The starting design was an antibody Fv modelled against a putative PTS system IIA component from Gammaproteobacteria, seated across two helices and an adjoining loop.

Target sequence, possibly one domain of the protein: MLGWVISCHDDRAQEMLEGLEKKYGPLAQCRAVNFWRGLSVNMLSRMMCDALHATDSGEGVIFLTDISGAAPYRVASLMSHKHSQCEVISVSAIH

Starting design: VH: QVQLVQSGAEVKKPGASVKVSCKASGYTFTSHPMHWVRQAPGQGLEWIGYIFPNTGDTYYNQKFKNRVTMTRDTSTSTAYMELSRLRSEDTAVYYCARELVIPDELISFFDIWGQGTTLTVSS VL: DIQMTQSPSSLSASVGDRVTITCKASQSPNPFDFNYLNWYQQKPGKAPKLLIYAASSLASGVPSRFSGSGSGTDFTLTISPVQAEDFATYYCQQESFYGTTFGAGTKLELK

Structure prediction before any mutation:
């Protein structure tokens, strides 16, 4: 089963996960990692590393981020270089 | 003005616990991590860990992980550090420090420090 | 874990001198570490004060006689010219995936 790590600014990742779980029921292979204002990139990296390990069943992990080039995207991109079965998808949000 | 004001000096016996407070004012307490750093007499600075007051999430130096608990009260803008099973080696000045993160640069540093709380652990 | 080696542990200088303090990390940051080295000044009985952040950027209100340089594992703090108020202990700090590490400090004393 493919794993998913959603990492977005503020609570947007949690909102996406809640929407998915409302539609499909609980998703054991999905984690939300919120990038709150004031967090350092090292704090984010530790949170995303934990989420990667919690969701990887051996078939790979997809990272979903809200802004290309921002900290969640950059951390996910670095992690995907260490894991050949991982991919990063940036989702533009119109807000 | 931004400041961190810590609780007063403590004298404890080995095996006891201590809880130090750090009251923040002049800024949005929940938007900045709070770090704790100690300094034994004549020694350098030793990082203990941090708490992120928005979420209450903590991360501890492995040396202290089994003995330290960091908490906060967002209604009073106060951070707390509790250290248990005290030893004479825990005698030090304990500082709280605000981490400022520059979002566009992803750079951080400790820009504001409390005045320090002296802990003496002796029989 | 990352260890920070600061040298010298102490040095003597006169007002007007140029002094250089070095800080070396035990290992290169991993690609997830947006490691930035910071420098702090501490006077007896006082909390540390930020001087330099991100290796070379002056903190607000810090005189231009302080400068920082370096990258990777090797960093320097330069004070030129030394003033009477600069006699203090100086600490480097690195933030990494593993947390925060301080150097052991360099005491700058009046000759």
């Amino acid at each position: 089963m493919l794993g998913w790590v959603i990492s977005c600014h503020d609570d947007r990742a949690q909102e996406m996960l809640e929407g998915l779980e409302k539609k499909y029921g609980p998703l054991a292979q999905c984690r939300a990692v919120n990038f709150w204002r004031g967090l350092s990139v090292n704090m984010l990296s530790r949170m995303m590393c934990d989420a990667l390990h919690a969701t990887d069943s051996g078939e790979g992990v997809i990272f979903l981020t809200d802004i290309s080039g921002a900290a969640p995207y950059r951390v996910a991109s670095l992690m995907s270089h260490k894991h050949s079965q991982c991919e990063v998808i940036s989702v533009s949000a119109i807000h | 003005q931004v400041q961190l004001v810590q609780s007063g000096a403590e004298v404890k016996k080995p095996g006891a616990s201590v809880k130090v407070s750090c009251k923040a004012s002049g800024y949005t307490f929940t938007s900045h991590p709070m770090h704790w750093v100690r300094q034994a007499p004549g020694q350098g600075l030793e990082w203990i860990g941090y708490i992120f007051p928005n979420t209450g999430d903590t991360y501890y130096n492995q040396k202290f992980k089994n003995r330290v608990t960091m908490t906060r009260d967002t209604s009073t803008s106060t951070a707390y550090m509790e250290l248990s099973r005290l030893r004479s080696e825990d005698t030090a000045v304990y500082y709280c420090a605000r981490e400022l993160v520059i979002p566009d640069e992803l750079i951080s540093f400790f820009d504001i420090w409390g005045q320090g709380t002296t802990l003496t652990v002796s029989s | 874990d990352i260890q920070m080696t600061q040298s010298p542990s102490s040095l003597s200088a006169s007002v007007g001198d140029r002094v250089t303090i070095t800080c070396k990390a035990s290992q290169s940051p991993n690609p997830f570490d947006f490691n930035y080295l910071n420098w702090y000044q501490q006077k007896p009985g006082k909390a540390p004060k930020l001087l330099i952040y991100a290796a070379s950027s002056l903190a607000s209100g810090v005189p231009s006689r302080f400068s920082g340089s370096g990258s990777g594992t090797d960093f320097t703090l330069t004070i030129s010219p030394v003033q009477a108020e600069d006699f203090a202990t100086y600490y480097c700090q690195q933030e990494s995936f593993y947390g925060t590490t301080f150097g052991a400090g360099t005491k700058l004393e009046l000759k």

HC and LC mark the binder's heavy and light chains, and numbering runs sequentially along each chain, without an antibody scheme. At the centre, HC Y50 lay against target M43 and hydrogen-bonded to target R46, which HC Y59 and LC F97 also touched. HC F52 and HC V101 covered the stretch from target W36 to S40. HC L106 met target A71 and R74, while LC P31, F32 and F34 rested mostly on the helical face from target V75 to K82.

All structures and outcomes here were computed rather than measured, each outcome reflecting how a structure prediction model rated the variant's interface. Every round applied a pair of edits to the incumbent, the best design so far.

Round 1 made HC T55→R and LC F34→Y, and was predicted to be strongly deleterious. HC T55 had only grazed target W36, whereas LC F34 had sat among target V41, V75 and L78. A hydroxyl may be costly in such greasy surroundings, but the variant could not be placed reliably, so neither edit could be blamed.

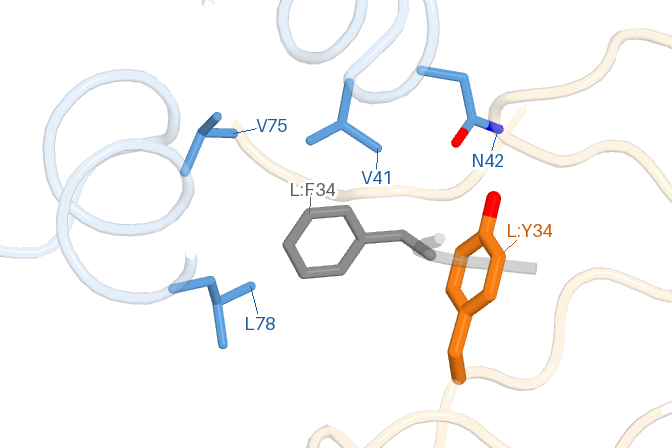
LC F34→Y near target V41, V75 and L78, with the variant overlaid on the earlier pose, the old side chain gray, the new one orange and target residues blue. In every panel, a dashed line is a polar contact in that particular model; the discussion ignores those that don't recur across predictions.

Round 2 introduced HC N54→R and HC P103→R, and the modelled interaction got stronger. The longer side chain at HC 54 turned a glancing touch on target W36 into packing, plausibly because arginine lies well against an aromatic ring. HC 103 had no stable partner before or after, and HC L106 left target A71 and R74. Both arginines were carried forward in the new incumbent.

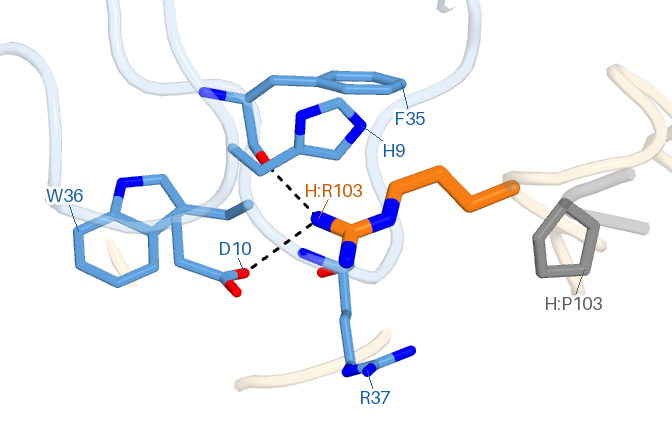
HC P103→R, with target H9, D10, F35, W36 and R37.

In round 3, HC L100→Y with HC R103→P came out behind in the prediction and was dropped. Neither position held the target steadily in either design, so the contacts offered no explanation. A change in the shape of CDR-H3 was one possibility.

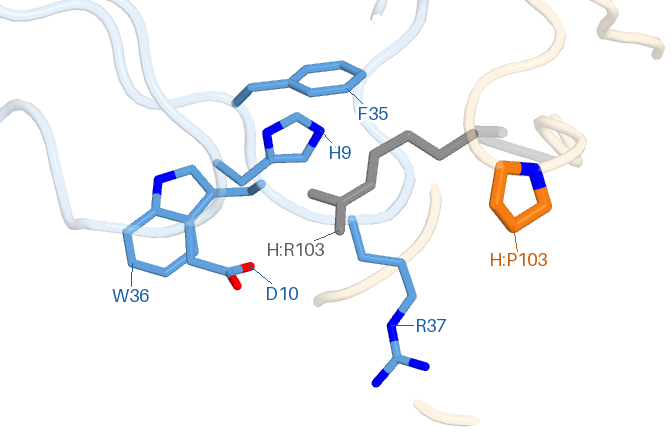
HC R103→P, with target H9, D10, F35, W36 and R37.

Round 4 paired HC P33→D with LC G99→A, which was predicted to be harmful. The proline had packed against target M43, but the aspartate hydrogen-bonded to target S40 instead. LC 99 merely moved its faint contact from target R46 to N42. The pose shifted, and HC Y50 lost its bond to target R46 while gaining others nearby. Giving up nonpolar cover on the methionine may have been the cost, and the incumbent stayed.

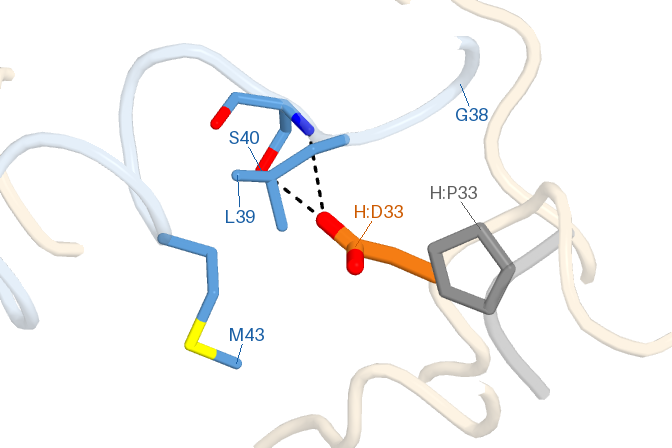
HC P33→D, with target G38, L39, S40 and M43.

Round 5, HC S31→D plus HC R103→E, was predicted to be neutral. The aspartate formed a salt bridge with target R37, which the serine had hardly reached, and HC 103 still lacked a steady partner. Surface salt bridges often add little because water competes for both charges, which may have applied here. Neither edit was kept.

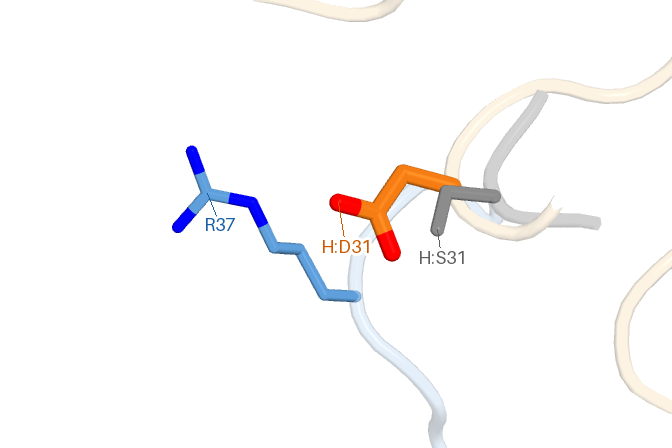
HC S31→D, with target R37.

Round 6 combined HC R103→E with LC Y36→M and left the modelled interaction about the same. The tyrosine had brushed target V41 and N42, the methionine brushed only the latter, and HC 103 remained unengaged. HC D104 gained a backbone hydrogen bond and HC E105 a salt bridge, both to target R74, yet the incumbent stood.

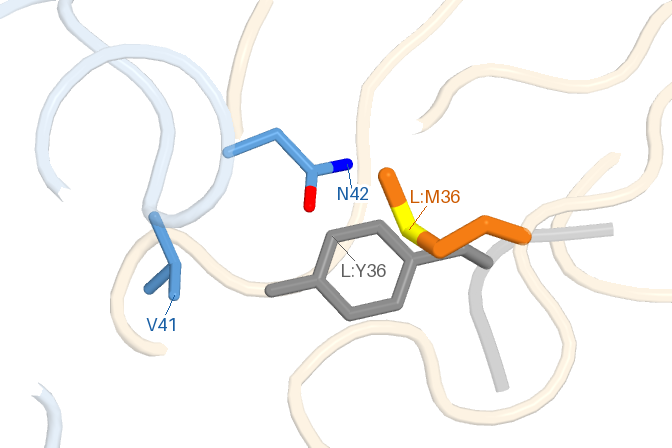
LC Y36→M, with target V41 and N42.

With HC Y50→F and LC F32→W, the round 7 variant was far less likely to bind, by the model, and was discarded. Lacking the hydroxyl, HC F50 packed against target M43 and M47 but made no bond to target R46. LC F97 also let go of that arginine, although LC E95 gained a salt bridge to it. The bulkier LC W32 kept target V41, V75 and L78 but lost target R74. Either the rearrangement around the central arginine or the larger ring could have been responsible.

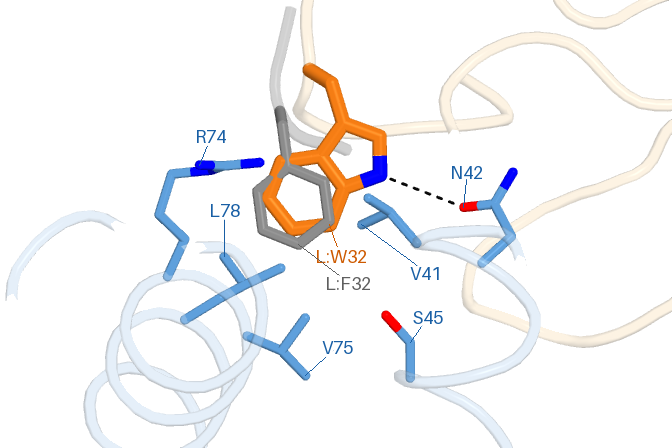
LC F32→W, with target V41, R74, V75 and L78.

Round 8 brought HC S31→D and HC P33→V, a pair predicted to be beneficial. The aspartate packed against target R37, and the valine preserved the nonpolar contact with target M43. Further away, HC R103 and HC D104 now engaged target H9. Since the aspartate had been part of a neutral pair in round 5, the valine or the combination may have helped CDR-H3 settle. This variant became the incumbent.

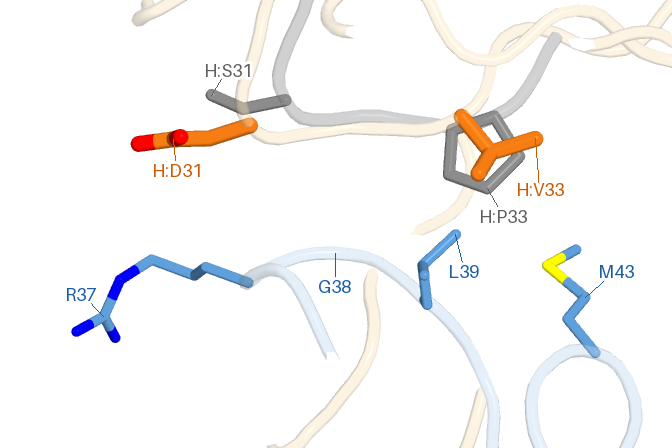
HC P33→V and HC S31→D, with target R37, G38, L39 and M43.

Round 9 tried HC D57→T and HC L106→E, which came out level in the prediction and were not retained. HC 57 had no lasting contact in either form. HC 106 exchanged packing on target V41 for a salt bridge with target R74. HC E105 gained contacts with target F35, S40 and V41 as HC R103 withdrew from target H9 and D10, so gains and losses may have cancelled.

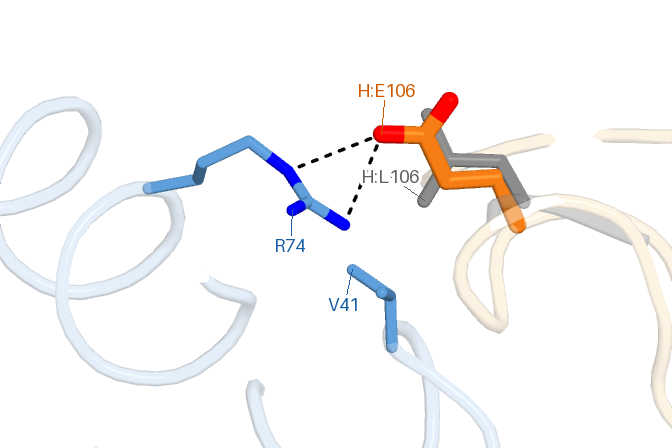
HC L106→E, with target V41 and R74.

In round 10, HC Y50→L and LC N30→Q were predicted to be harmless, though the incumbent remained. Leucine kept the packing on target M43 without the hydrogen bond to target R46, which gained a bond from the backbone of LC S96. LC 30 still just skimmed target N42. The tyrosine hydroxyl thus appeared dispensable, at least when the arginine had other partners.

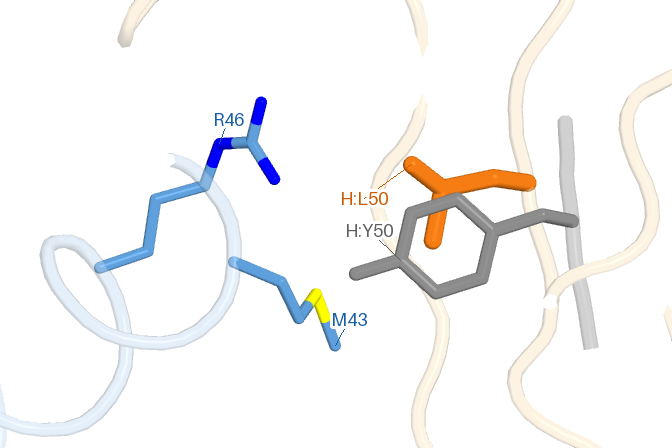
HC Y50→L, with target M43 and R46.

Round 11 made HC D31→H and HC Y50→W, and the modelled interaction got weaker. Histidine scarcely reached target R37, where the aspartate had packed. Tryptophan stayed on target M43 without bonding to target R46, and HC R103 lost its hold on target H9 and D10. Leucine had given up the same bond with no net predicted cost, so the indole's bulk or the loss of the aspartate seemed likelier causes. Both edits were dropped.

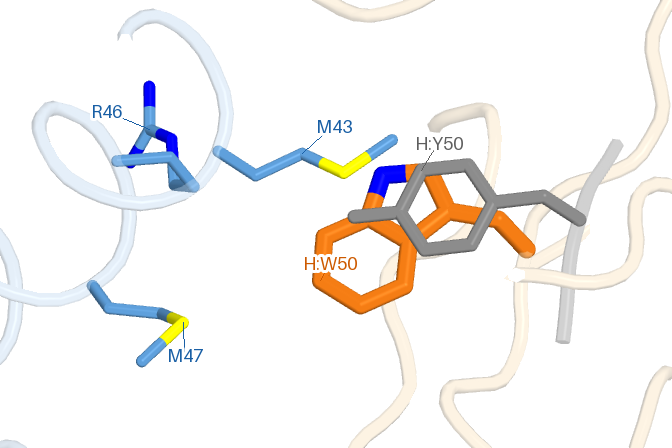
HC Y50→W, with target M43, R46 and M47.

For round 12, HC V33→P with HC E99→L, the prediction was neutral and the incumbent was unchanged. Proline still packed on target M43, and the leucine joined it where the glutamate had made only slight contact. HC D104 came away from target H9, A70 and R74. Extra cover on the methionine may have offset that loss.

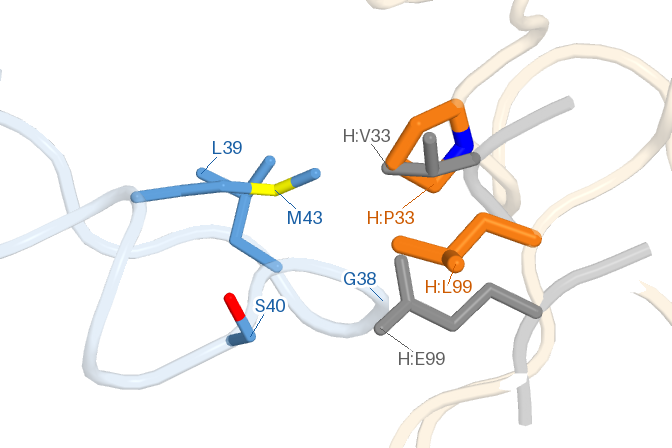
HC V33→P and HC E99→L, with target G38, L39, S40 and M43.

Round 13 joined HC V33→M to HC Y59→A, was predicted to be deleterious, and was set aside. Methionine reached target L39 as well as M43, but alanine was too short to replace the tyrosine's packing on target R46, and HC Y50 lost its bond there too. Uncovering the arginine was a plausible cause, though crowding at HC 33 could not be excluded.

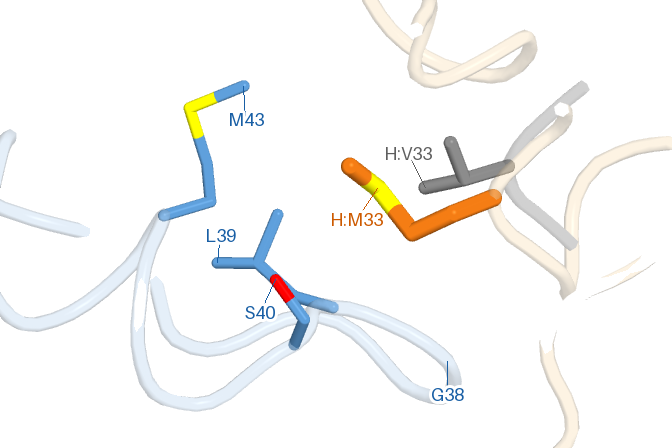
HC V33→M, with target G38, L39, S40 and M43.

After HC L106→M and LC F97→T in round 14, the design was about as likely to bind, by the model. Methionine took over the leucine's contact with target V41. Threonine packed on target N42, leaving the patch of target S45, R46 and C49 that the ring had covered. New contacts from HC T55 to target W36 and from HC E105 to target F35 and V41 may have compensated. Neither edit was adopted.

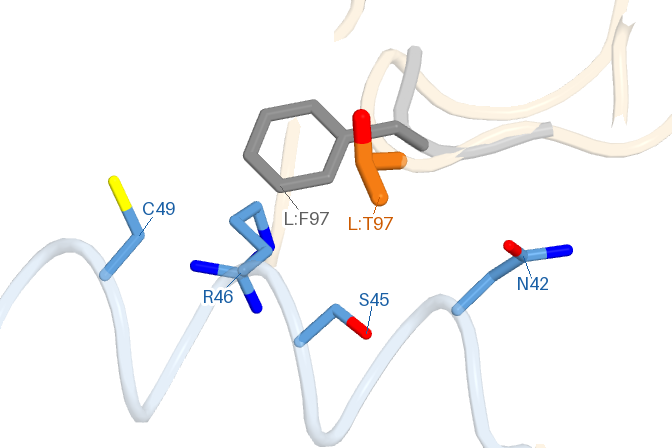
LC F97→T, with target N42, S45, R46 and C49.

Round 15 tested HC R54→N and LC N30→S, which were predicted to be neutral and were not kept. Packing on target W36 dwindled to a light touch, and LC 30 lost its marginal contact with target N42. This suggested that the incumbent depended little on HC R54.

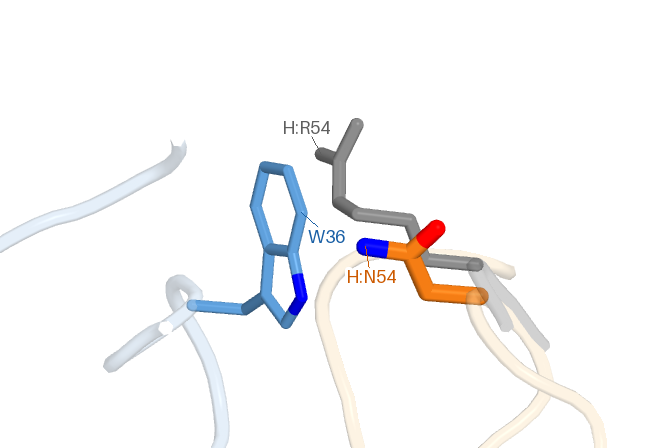
HC R54→N, with target W36.

Round 16 coupled HC R54→N with HC R103→I and came out far behind in the prediction, leaving the incumbent in place. HC 54 again loosened from target W36. HC R103 had packed on target H9, F35 and the like-charged R37, formed a salt bridge with target D10, and bonded to the backbone of target F35. Isoleucine did none of this, and HC D104 also lost target H9. As the edit at HC 54 had been tolerated in round 15, the isoleucine was the likelier cause.

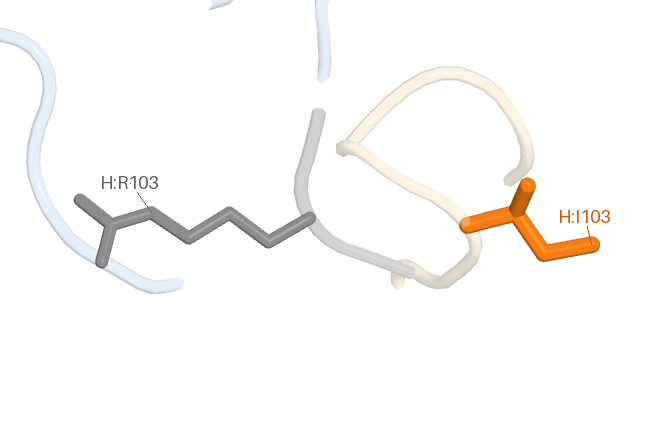
HC R103→I, with the old binder overlaid on the new pose and no target residue near enough to draw.

In round 17, HC E99→A and LC F97→W made little difference to the modelled interaction and were not carried forward. Alanine gave up faint contacts with target S40 and M43. Tryptophan covered target S45, R46 and C49 as phenylalanine had, but without the backbone hydrogen bond. HC R103 lost its contacts with target H9 and D10, so their loss alone seemed insufficient to explain round 16.

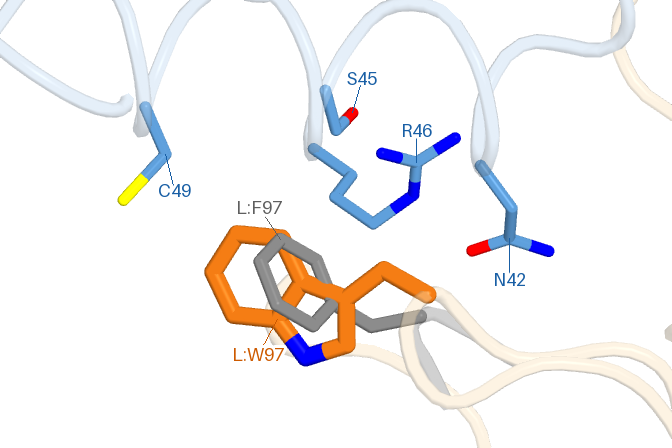
LC F97→W, with target N42, S45, R46 and C49.

The best design overall was the round 8 variant, carrying HC S31→D, P33→V, N54→R and P103→R. It came out far ahead of the start in the prediction, with a confidently modelled interface.

Final design: VH: QVQLVQSGAEVKKPGASVKVSCKASGYTFTDHVMHWVRQAPGQGLEWIGYIFPRTGDTYYNQKFKNRVTMTRDTSTSTAYMELSRLRSEDTAVYYCARELVIRDELISFFDIWGQGTTLTVSS VL: DIQMTQSPSSLSASVGDRVTITCKASQSPNPFDFNYLNWYQQKPGKAPKLLIYAASSLASGVPSRFSGSGSGTDFTLTISPVQAEDFATYYCQQESFYGTTFGAGTKLELK

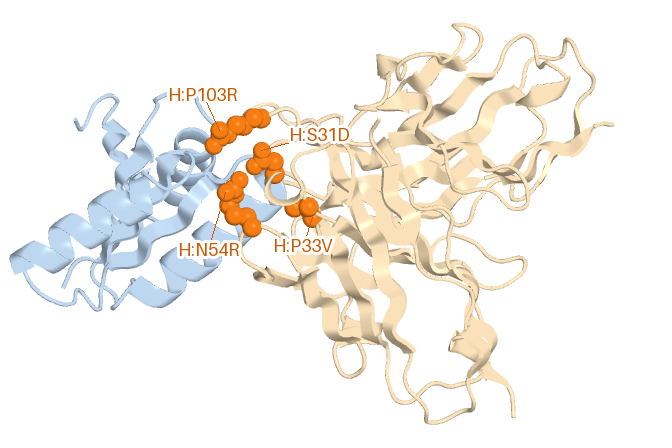
The whole final complex, with the target pale blue, the binder pale orange and the side chains changed from the start as orange spheres.

Because edits came in pairs, the preferences of single positions remained inferences. The predictions favored nonpolar cover on target M43, from valine or proline at HC 33 and tyrosine or leucine at HC 50. They also favored keeping target R46 well attended, as it was by HC Y50, HC Y59 and LC F97, although LC 97 accepted threonine or tryptophan. Around this centre, HC F52 and HC V101 covered target W36 to S40, an aspartate at HC 31 met target R37, and LC P31 and F32 supplied hydrophobic contact with target L78.

At HC 103, the predictions favored a long, charged side chain. Arginine reached the target H9 and D10 patch beside HC D104, and glutamate was tolerated before those contacts formed, whereas proline and isoleucine appeared in losing pairs. The other choices to avoid, on the same paired evidence, were aspartate or methionine at HC 33, phenylalanine or tryptophan at HC 50, histidine at HC 31, alanine at HC 59, and larger or more polar rings at LC 32 and LC 34. Variants that added salt bridges to target R37 or R74 showed no predicted gain.